# Substitutions in a minibinder against RsbW

The target is the serine-protein kinase RsbW from Eubacteriales.

Target sequence: MKSNEFIFYGLSGHNKVIDKIIAELNAHKQDFDIRLILTEALTNAFKHGNNMNKDKPIYLRYFYNDESVKFEISDSGNGFKNLIIEEQLENGDLLSDGGRGLFIIKSLSDKIELKKNTLIIQKCLSA

Starting binder sequence: MSPEERRALLREADRLSKKLITMVIDPQRVYKEKGYNDDDPELKEMRRQILEVARDYNDVLIKLK

Backbone model:
């Protein structure tokens, strides 16, 4: 199992970092899924975790092999507030902005968990 | 920025967030069910548009802070 970490201050430059991650994972066939997953995860960490304070870091750690990747995105706040991962859009009219991002991430990944200030996302890399 | 400008940016962020979830869920469900090829030019264009909306949303969030 290989691993790596990136640190973000705000949202600047995230696509270049995601390019590097996709190349490291050799996950070019999953480029769209991974890019949108990480973009929404970093956006949630910035907006809801760090309250749009670009001076607070966001940590992206990931652990992978040829078959799968696990991303861990940690903000610097006091943990995720009561965000709910919705299984269906029936409650979409009541979804918070952060809830919409989590729903998108859920729809593109194999598993998603919230643990305090860390979002954990598992994605299959198999061709 | 004025309170009116801030409210307009908040409405735009909400609009883009709702637009993004719609663009992601409906086409992806259909492609999973029909087994469309990831090399399909129409799918590639849809994915490009989705990422553009995600970028626009992030740009609005940057302006709010």
């Amino acid at each position: 199992m290989k691993s790596n970490e990136f640190i973000f201050y705000g949202l600047s430059g995230h696509n270049k970092v995601i390019d590097k991650i996709i190349a490291e994972l050799n996950a070019h066939k999953q480029d769209f899924d991974i890019r949108l997953i990480l973009t929404e995860a970093l956006t949630n960490a910035f907006k809801h975790g760090n309250n749009m304070n670009k001076d607070k870091p966001i940590y992206l750690r990931y652990f992978y092999n040829d078959e799968s990747v696990k991303f861990e995105i940690s903000d610097s706040g006091n943990g995720f507030k009561n965000l709910i991962i919705e299984e269906q859009l029936e409650n979409g009219d009541l979804l918070s902005d952060g809830g919409r991002g989590l729903f998108i991430i859920k729809s593109l990944s194999d598993k998603i968990e919230l643990k305090k200030n860390t979002l954990i996302i598992q994605k299959c890399l198999s061709a | 920025m004025s309170p009116e400008e801030r409210r307009a940016l908040l409405r735009e962020a909400d609009r883009l967030s709702k637009k993004l979830i719609t663009m992601v869920i409906d086409p992806q469900r259909v492609y999973k069910e029909k087994g469309y090829n990831d090399d399909d030019p129409e799918l590639k264009e849809m994915r490009r548009q989705i990422l553009e909306v995600a970028r626009d949303y992030n740009d609005v969030l940057i302006k709010l802070k």

All structures and effects on binding described here come from computation, not from measurement.

## 1. R47K

Problem: The starting design is the first reference, the design to beat. Its R47, in helix 2, lies against target F32. What does R47K do?

Solution: Predicted binding is far weaker, and the candidate has no reliable placement on the target. The charge is unchanged, so arginine's reach or flat guanidinium group probably matters beside the aromatic ring. R47 stays.

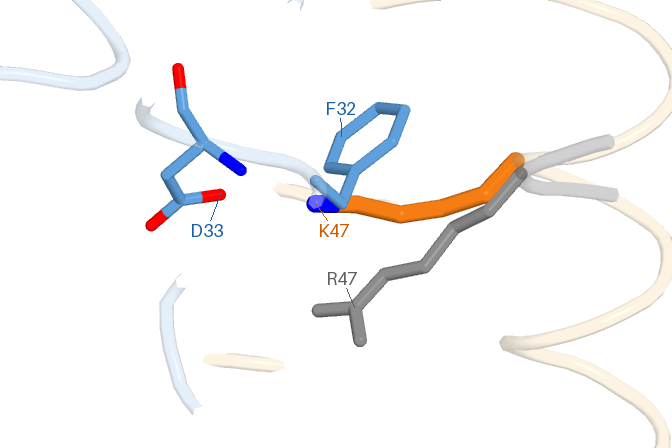
R47K laid onto the reference's pose, with the old side chain gray, the new one orange and target F32 and D33 blue. Only one of the repeated predictions is pictured each time, with dashes for its possible hydrogen bonds; the text follows the consensus of the predictions, so the two can differ.

## 2. A54M

Problem: Binder A54, in helix 2, grazes target L36 and E40. How does A54M fare?

Solution: Predicted binding becomes much weaker, with no dependable bound arrangement. Alanine likely sits where the two proteins come too close to admit methionine. The reference is unchanged.

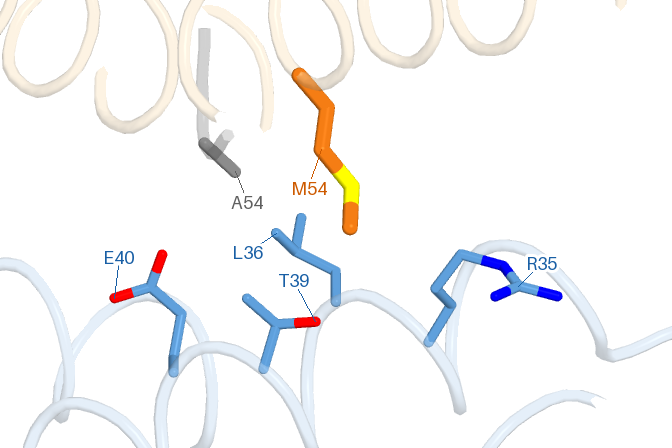
A54M with target R35, L36, T39 and E40.

## 3. K44V

Problem: Binder K44, in helix 2, makes no lasting contact with the target. What follows from K44V?

Solution: Predicted binding is about the same. Valine makes no lasting contact either, which suggests that the position lies outside the interface. The reference keeps K44.

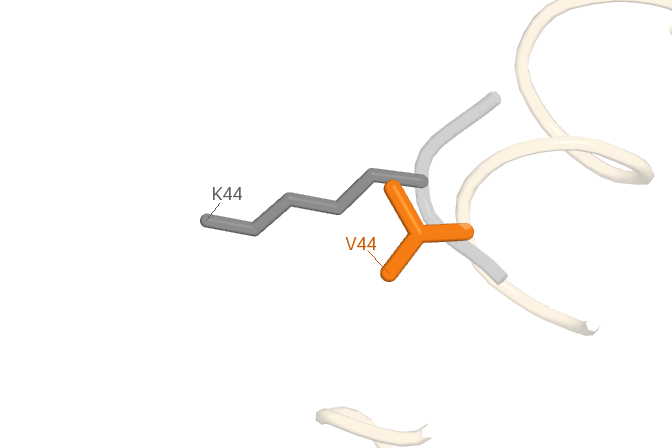
K44V, with no target residue near enough to draw.

## 4. L51I

Problem: Binder L51, in helix 2, rests on target F32 and R35. What happens with its isomer, in L51I?

Solution: The candidate's predicted binding is far weaker, and its position on the target is uncertain. Isoleucine branches closer to the backbone, which may suit both the helix and this surface less well. L51 remains.

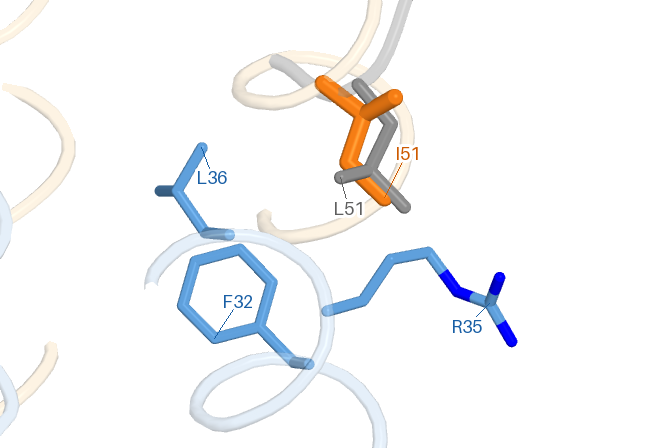
L51I with target F32, R35 and L36.

## 5. S17K

Problem: Binder S17, in helix 1, hydrogen-bonds to target D97 and R100. What is the effect of S17K?

Solution: Much weaker binding is predicted, and no convincing complex forms. Lysine could in principle pair with target D97, but it is probably too long for this spot and brings positive charge toward target R100. Serine stays.

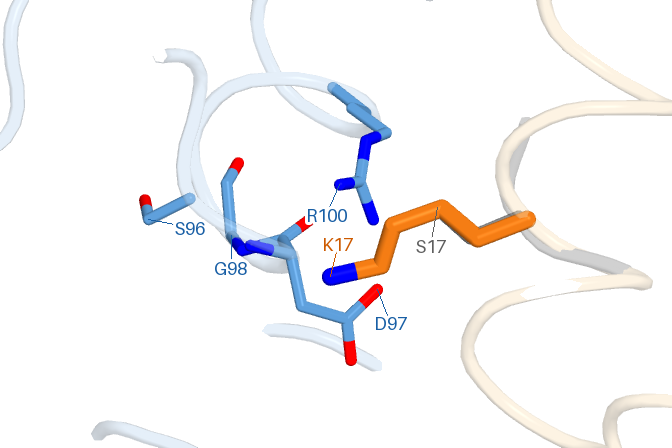
S17K laid onto the reference's pose, with target S96, D97, G98 and R100.

## 6. I25L

Problem: Binder I25, in helix 1, touches target L89 and F103. How does I25L compare?

Solution: Predicted binding is weaker, so I25 is retained. Leucine touches the same residues, and binder K18 no longer holds its charge close to target R100. These contacts do not explain the loss.

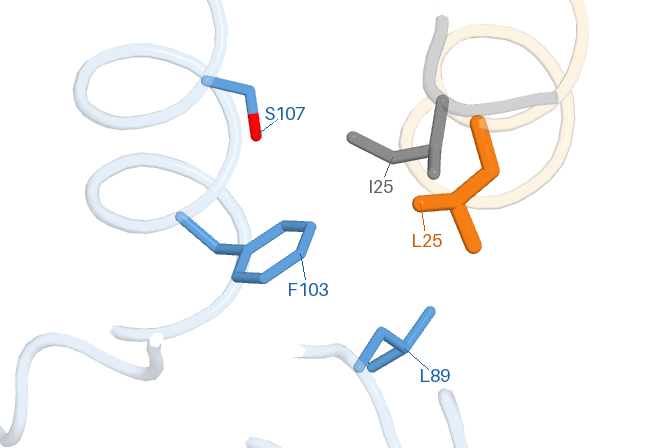
I25L with target L89, F103 and S107.

## 7. K18W

Problem: Binder K18, in helix 1, leans on target R100, and their positive charges lie close together. What does K18W do?

Solution: It gives weaker predicted binding. Tryptophan meets target L94 and R100, and binder D14 gains a backbone hydrogen bond with that arginine. However, binder I21 and I25 lose target L89, and I25 also loses target F103, so the bulky ring may disturb neighbouring packing. K18 stays.

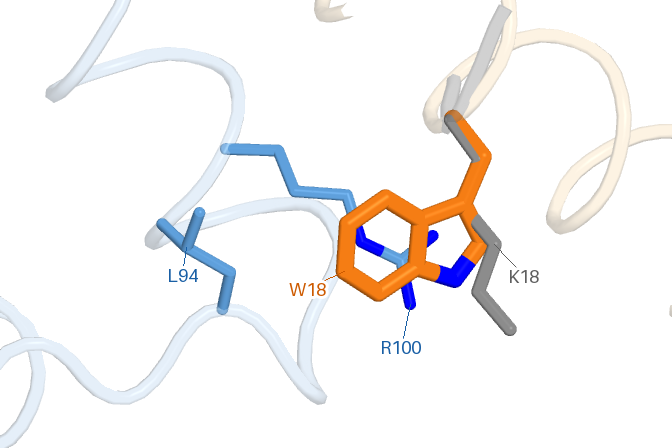
K18W with target L94 and R100.

## 8. R55D

Problem: Binder R55, in helix 2, has no consistent partner on the target. What comes of reversing its charge with R55D?

Solution: Predicted binding is stronger, and this candidate becomes the reference. Aspartate brushes target H14 and N15. A short acidic side chain may suit this polar patch better than a long basic one, though such light contact is thin evidence.

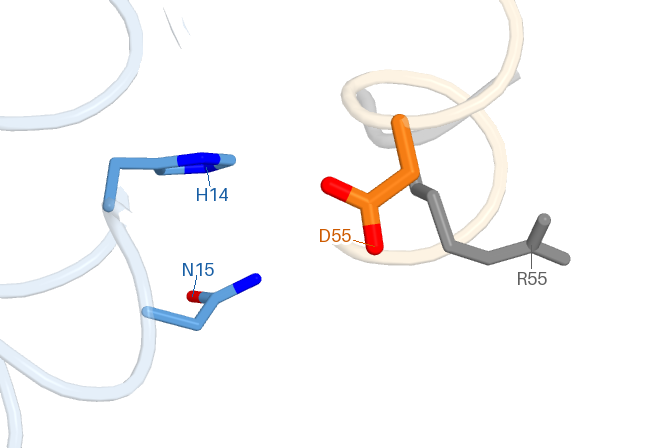
R55D with target H14 and N15.

## 9. R47E

Problem: Binder R47 lies against target F32. How does the charge reversal R47E fare?

Solution: Predicted binding is far weaker, without a trustworthy bound structure. Glutamate may be repelled by nearby target D33, but since lysine also does badly, losing arginine's particular fit is the likelier shared cause. R47 is kept.

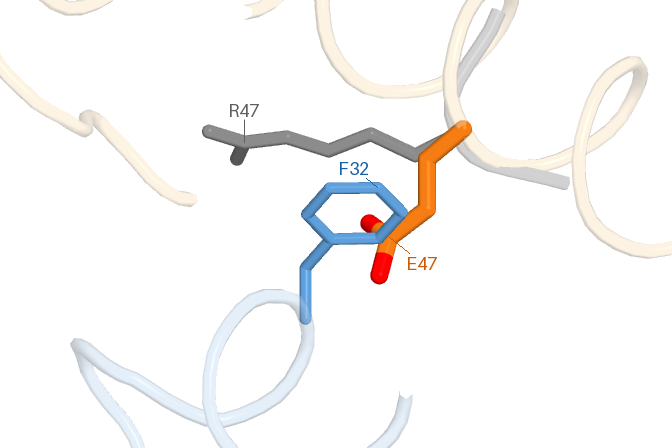
R47E laid onto the reference's pose, with target F32.

## 10. L51V

Problem: In the current reference, binder L51 contacts target F32, R35 and L36. What does L51V change?

Solution: Much weaker binding is predicted, and the binder cannot be placed with confidence. Valine branches near the backbone like isoleucine and is smaller, so it probably cannot fill leucine's space. The reference stands.

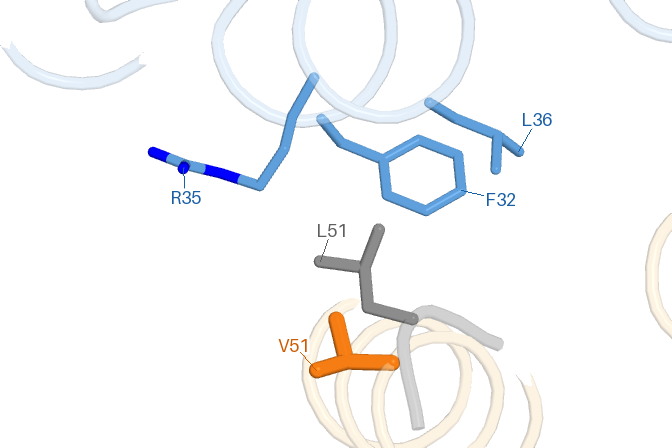
L51V laid onto the reference's pose, with target F32, R35 and L36.

## 11. D38W

Problem: Binder D38, in the loop between the helices, only skims target K29. What happens with D38W?

Solution: Predicted binding turns far weaker, leaving no reliable contacts to examine. Aspartate may help shape the loop, or tryptophan may crowd the target. D38 remains.

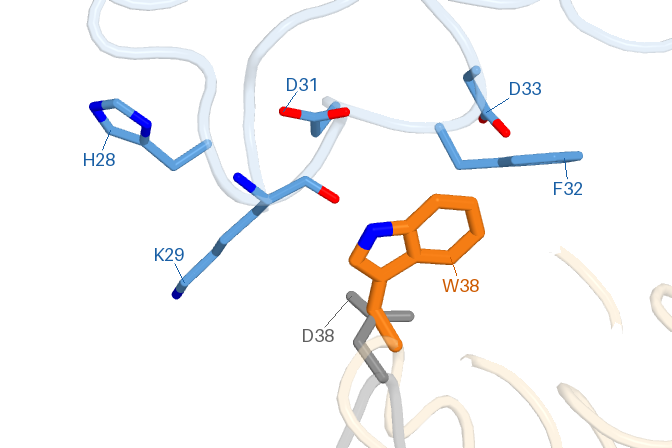
D38W laid onto the reference's pose, with target H28, K29, D31, F32 and D33.

## 12. I21L

Problem: Binder I21, in helix 1, sits against target R100, F103 and I104. What is the effect of I21L?

Solution: Stronger predicted binding makes this the new reference. Leucine keeps those partners and reaches target L89, while binder S17 settles against target D97. Removing the branch next to the backbone may help the helix form and seat itself.

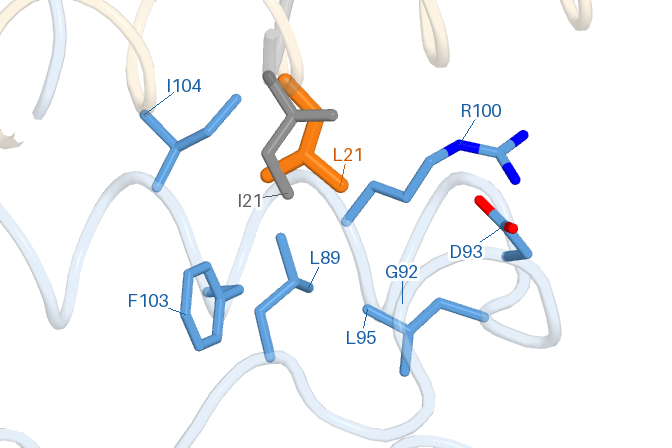
I21L with target residues including L89, R100, F103 and I104.

## 13. L51D

Problem: Binder L51 still rests on target F32, R35 and L36. How does L51D fare?

Solution: Predicted binding is far weaker, with no well-defined complex. Any attraction to target R35 apparently cannot replace leucine's hydrophobic shape, which isoleucine and valine also seem unable to match. Leucine stays.

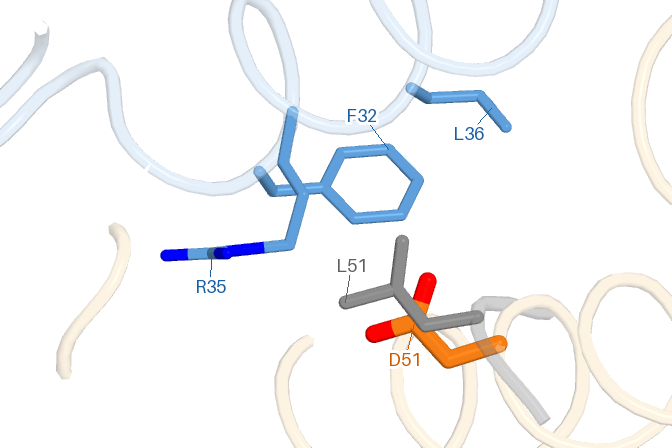
L51D laid onto the reference's pose, with target F32, R35 and L36.

## 14. L61Y

Problem: Binder L61, late in helix 2, touches target K47. What does L61Y do?

Solution: Predicted binding is weaker, so L61 is kept. Tyrosine contacts target T43, F46, K47 and M52 and hydrogen-bonds to target K47 and D97. Nearby, binder Y57 meets target E40, and binder N58 trades its hydrogen bond to target H14 for simple contact. Accommodating the ring may cost more than the added contacts return.

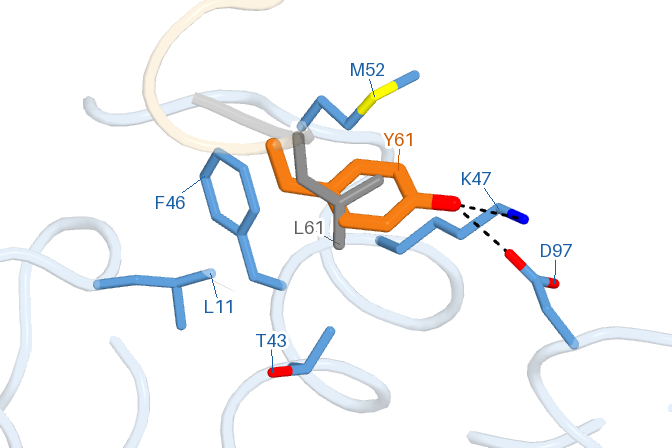
L61Y with target L11, T43, F46, K47, M52 and D97.

## 15. N58V

Problem: Binder N58, in helix 2, touches target L11 and hydrogen-bonds to target H14 and T43. What follows from N58V?

Solution: Predicted binding grows stronger, and the substitution is carried forward. Valine gives up those hydrogen bonds and nestles against target L11 and H14. Binder L61 gains target L11 and T43, and binder S17 hydrogen-bonds to target D97, though binder L51 loses target L36. The patch around target L11 seems to favor nonpolar packing.

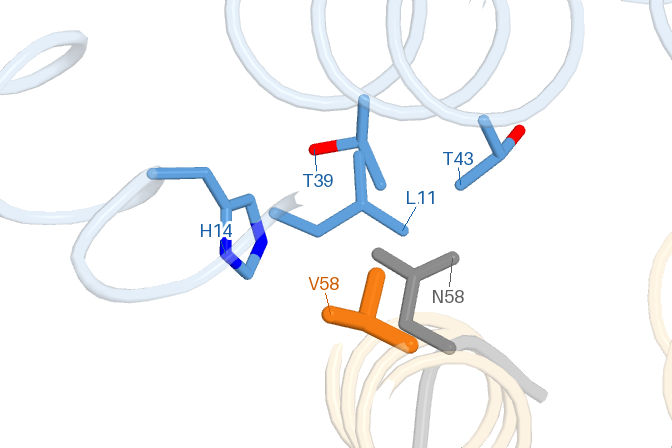
N58V with target L11, H14, T39 and T43.

## 16. P27W

Problem: Binder P27, in helix 1, has no persistent target contact. How does P27W compare?

Solution: The candidate has stronger predicted binding and becomes the reference. Tryptophan lies against target F32 and L108, and binder Q28 gains a hydrogen bond to target S107. Covering hydrophobic surface and relieving the helix of a proline may both contribute.

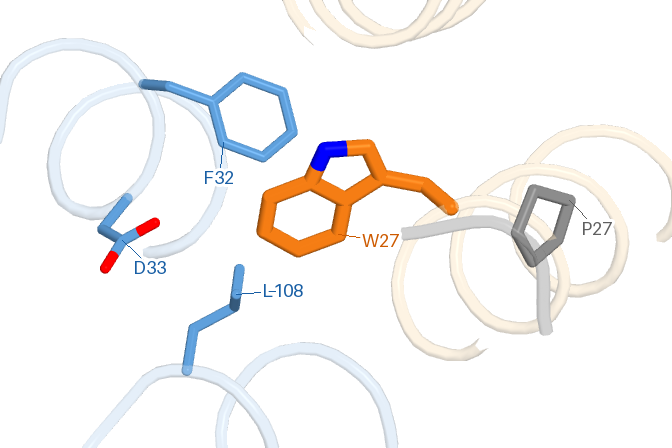
P27W with target F32, D33 and L108.

## 17. L21A

Problem: Binder L21 now contacts target R100, F103 and I104. What happens with L21A?

Solution: Predicted binding is essentially unchanged, and the reference keeps L21. Alanine touches only target R100, and binder L61 loses target K47. The earlier gain from I21L therefore probably owes more to removing isoleucine than to leucine's contacts, as leucine and alanine both favor helices.

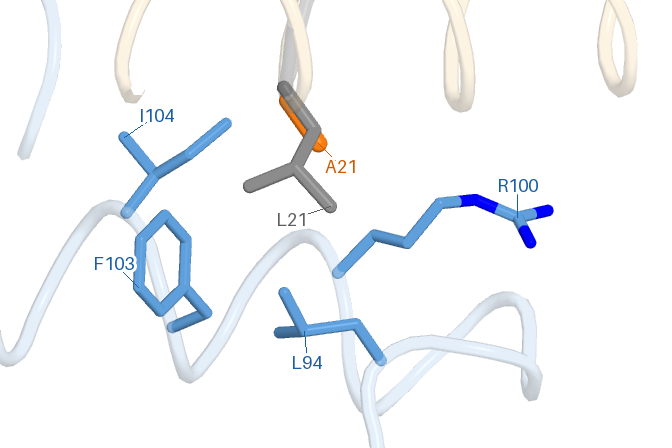
L21A with target L94, R100, F103 and I104.

## 18. I50V

Problem: Binder I50, in helix 2, lies on target F32 and L36. What does I50V do?

Solution: Predicted binding stays about level. Valine reaches both residues, so isoleucine's extra carbon appears dispensable. I50 remains in the reference.

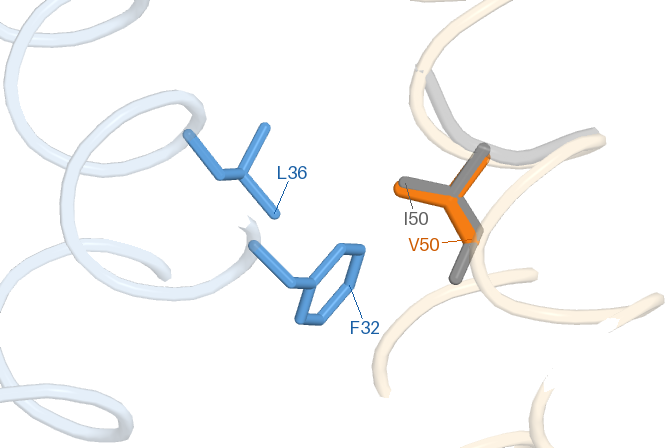
I50V with target F32 and L36.

## The best design and what RsbW wants

The best design is candidate 16, which carries I21L/P27W/R55D/N58V and has far stronger predicted binding than the start.

Final binder sequence: MSPEERRALLREADRLSKKLLTMVIDWQRVYKEKGYNDDDPELKEMRRQILEVADDYVDVLIKLK

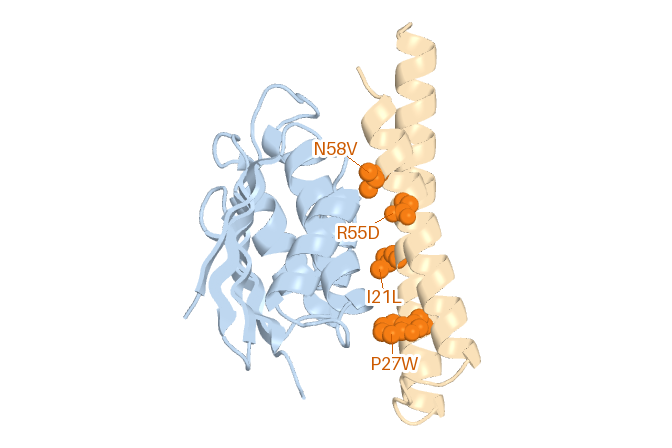
The final complex, with the target pale blue, the binder pale orange and the side chains of I21L/P27W/R55D/N58V as orange spheres.

The predictions favor a binder that surrounds target F32 with W27, R47, I50 and L51. Shape appears decisive here: binder position 47 favors arginine over lysine or glutamate, and 51 favors leucine over isoleucine, valine or aspartate, while 50 also accepts valine. Further along helix 2, they favor a small alanine at 54, aspartate at 55, which hydrogen-bonds to target N15 in the final model, and nonpolar V58 and L61 against target L11.

On helix 1, binder D14 forms a modelled salt bridge with target R100, and binder S17 hydrogen-bonds to the same arginine. Binder L20, L21, V24 and I25 cover the hydrophobic patch of target F103 and I104. Position 21 does better with leucine or alanine, whereas 25 prefers isoleucine to leucine.

The predictions argue against lysine at binder position 17, methionine at 54, tryptophan at 18 or 38, and tyrosine at 61. They also caution against assuming that a similar side chain is a safe substitution, or that added contacts mean stronger predicted binding.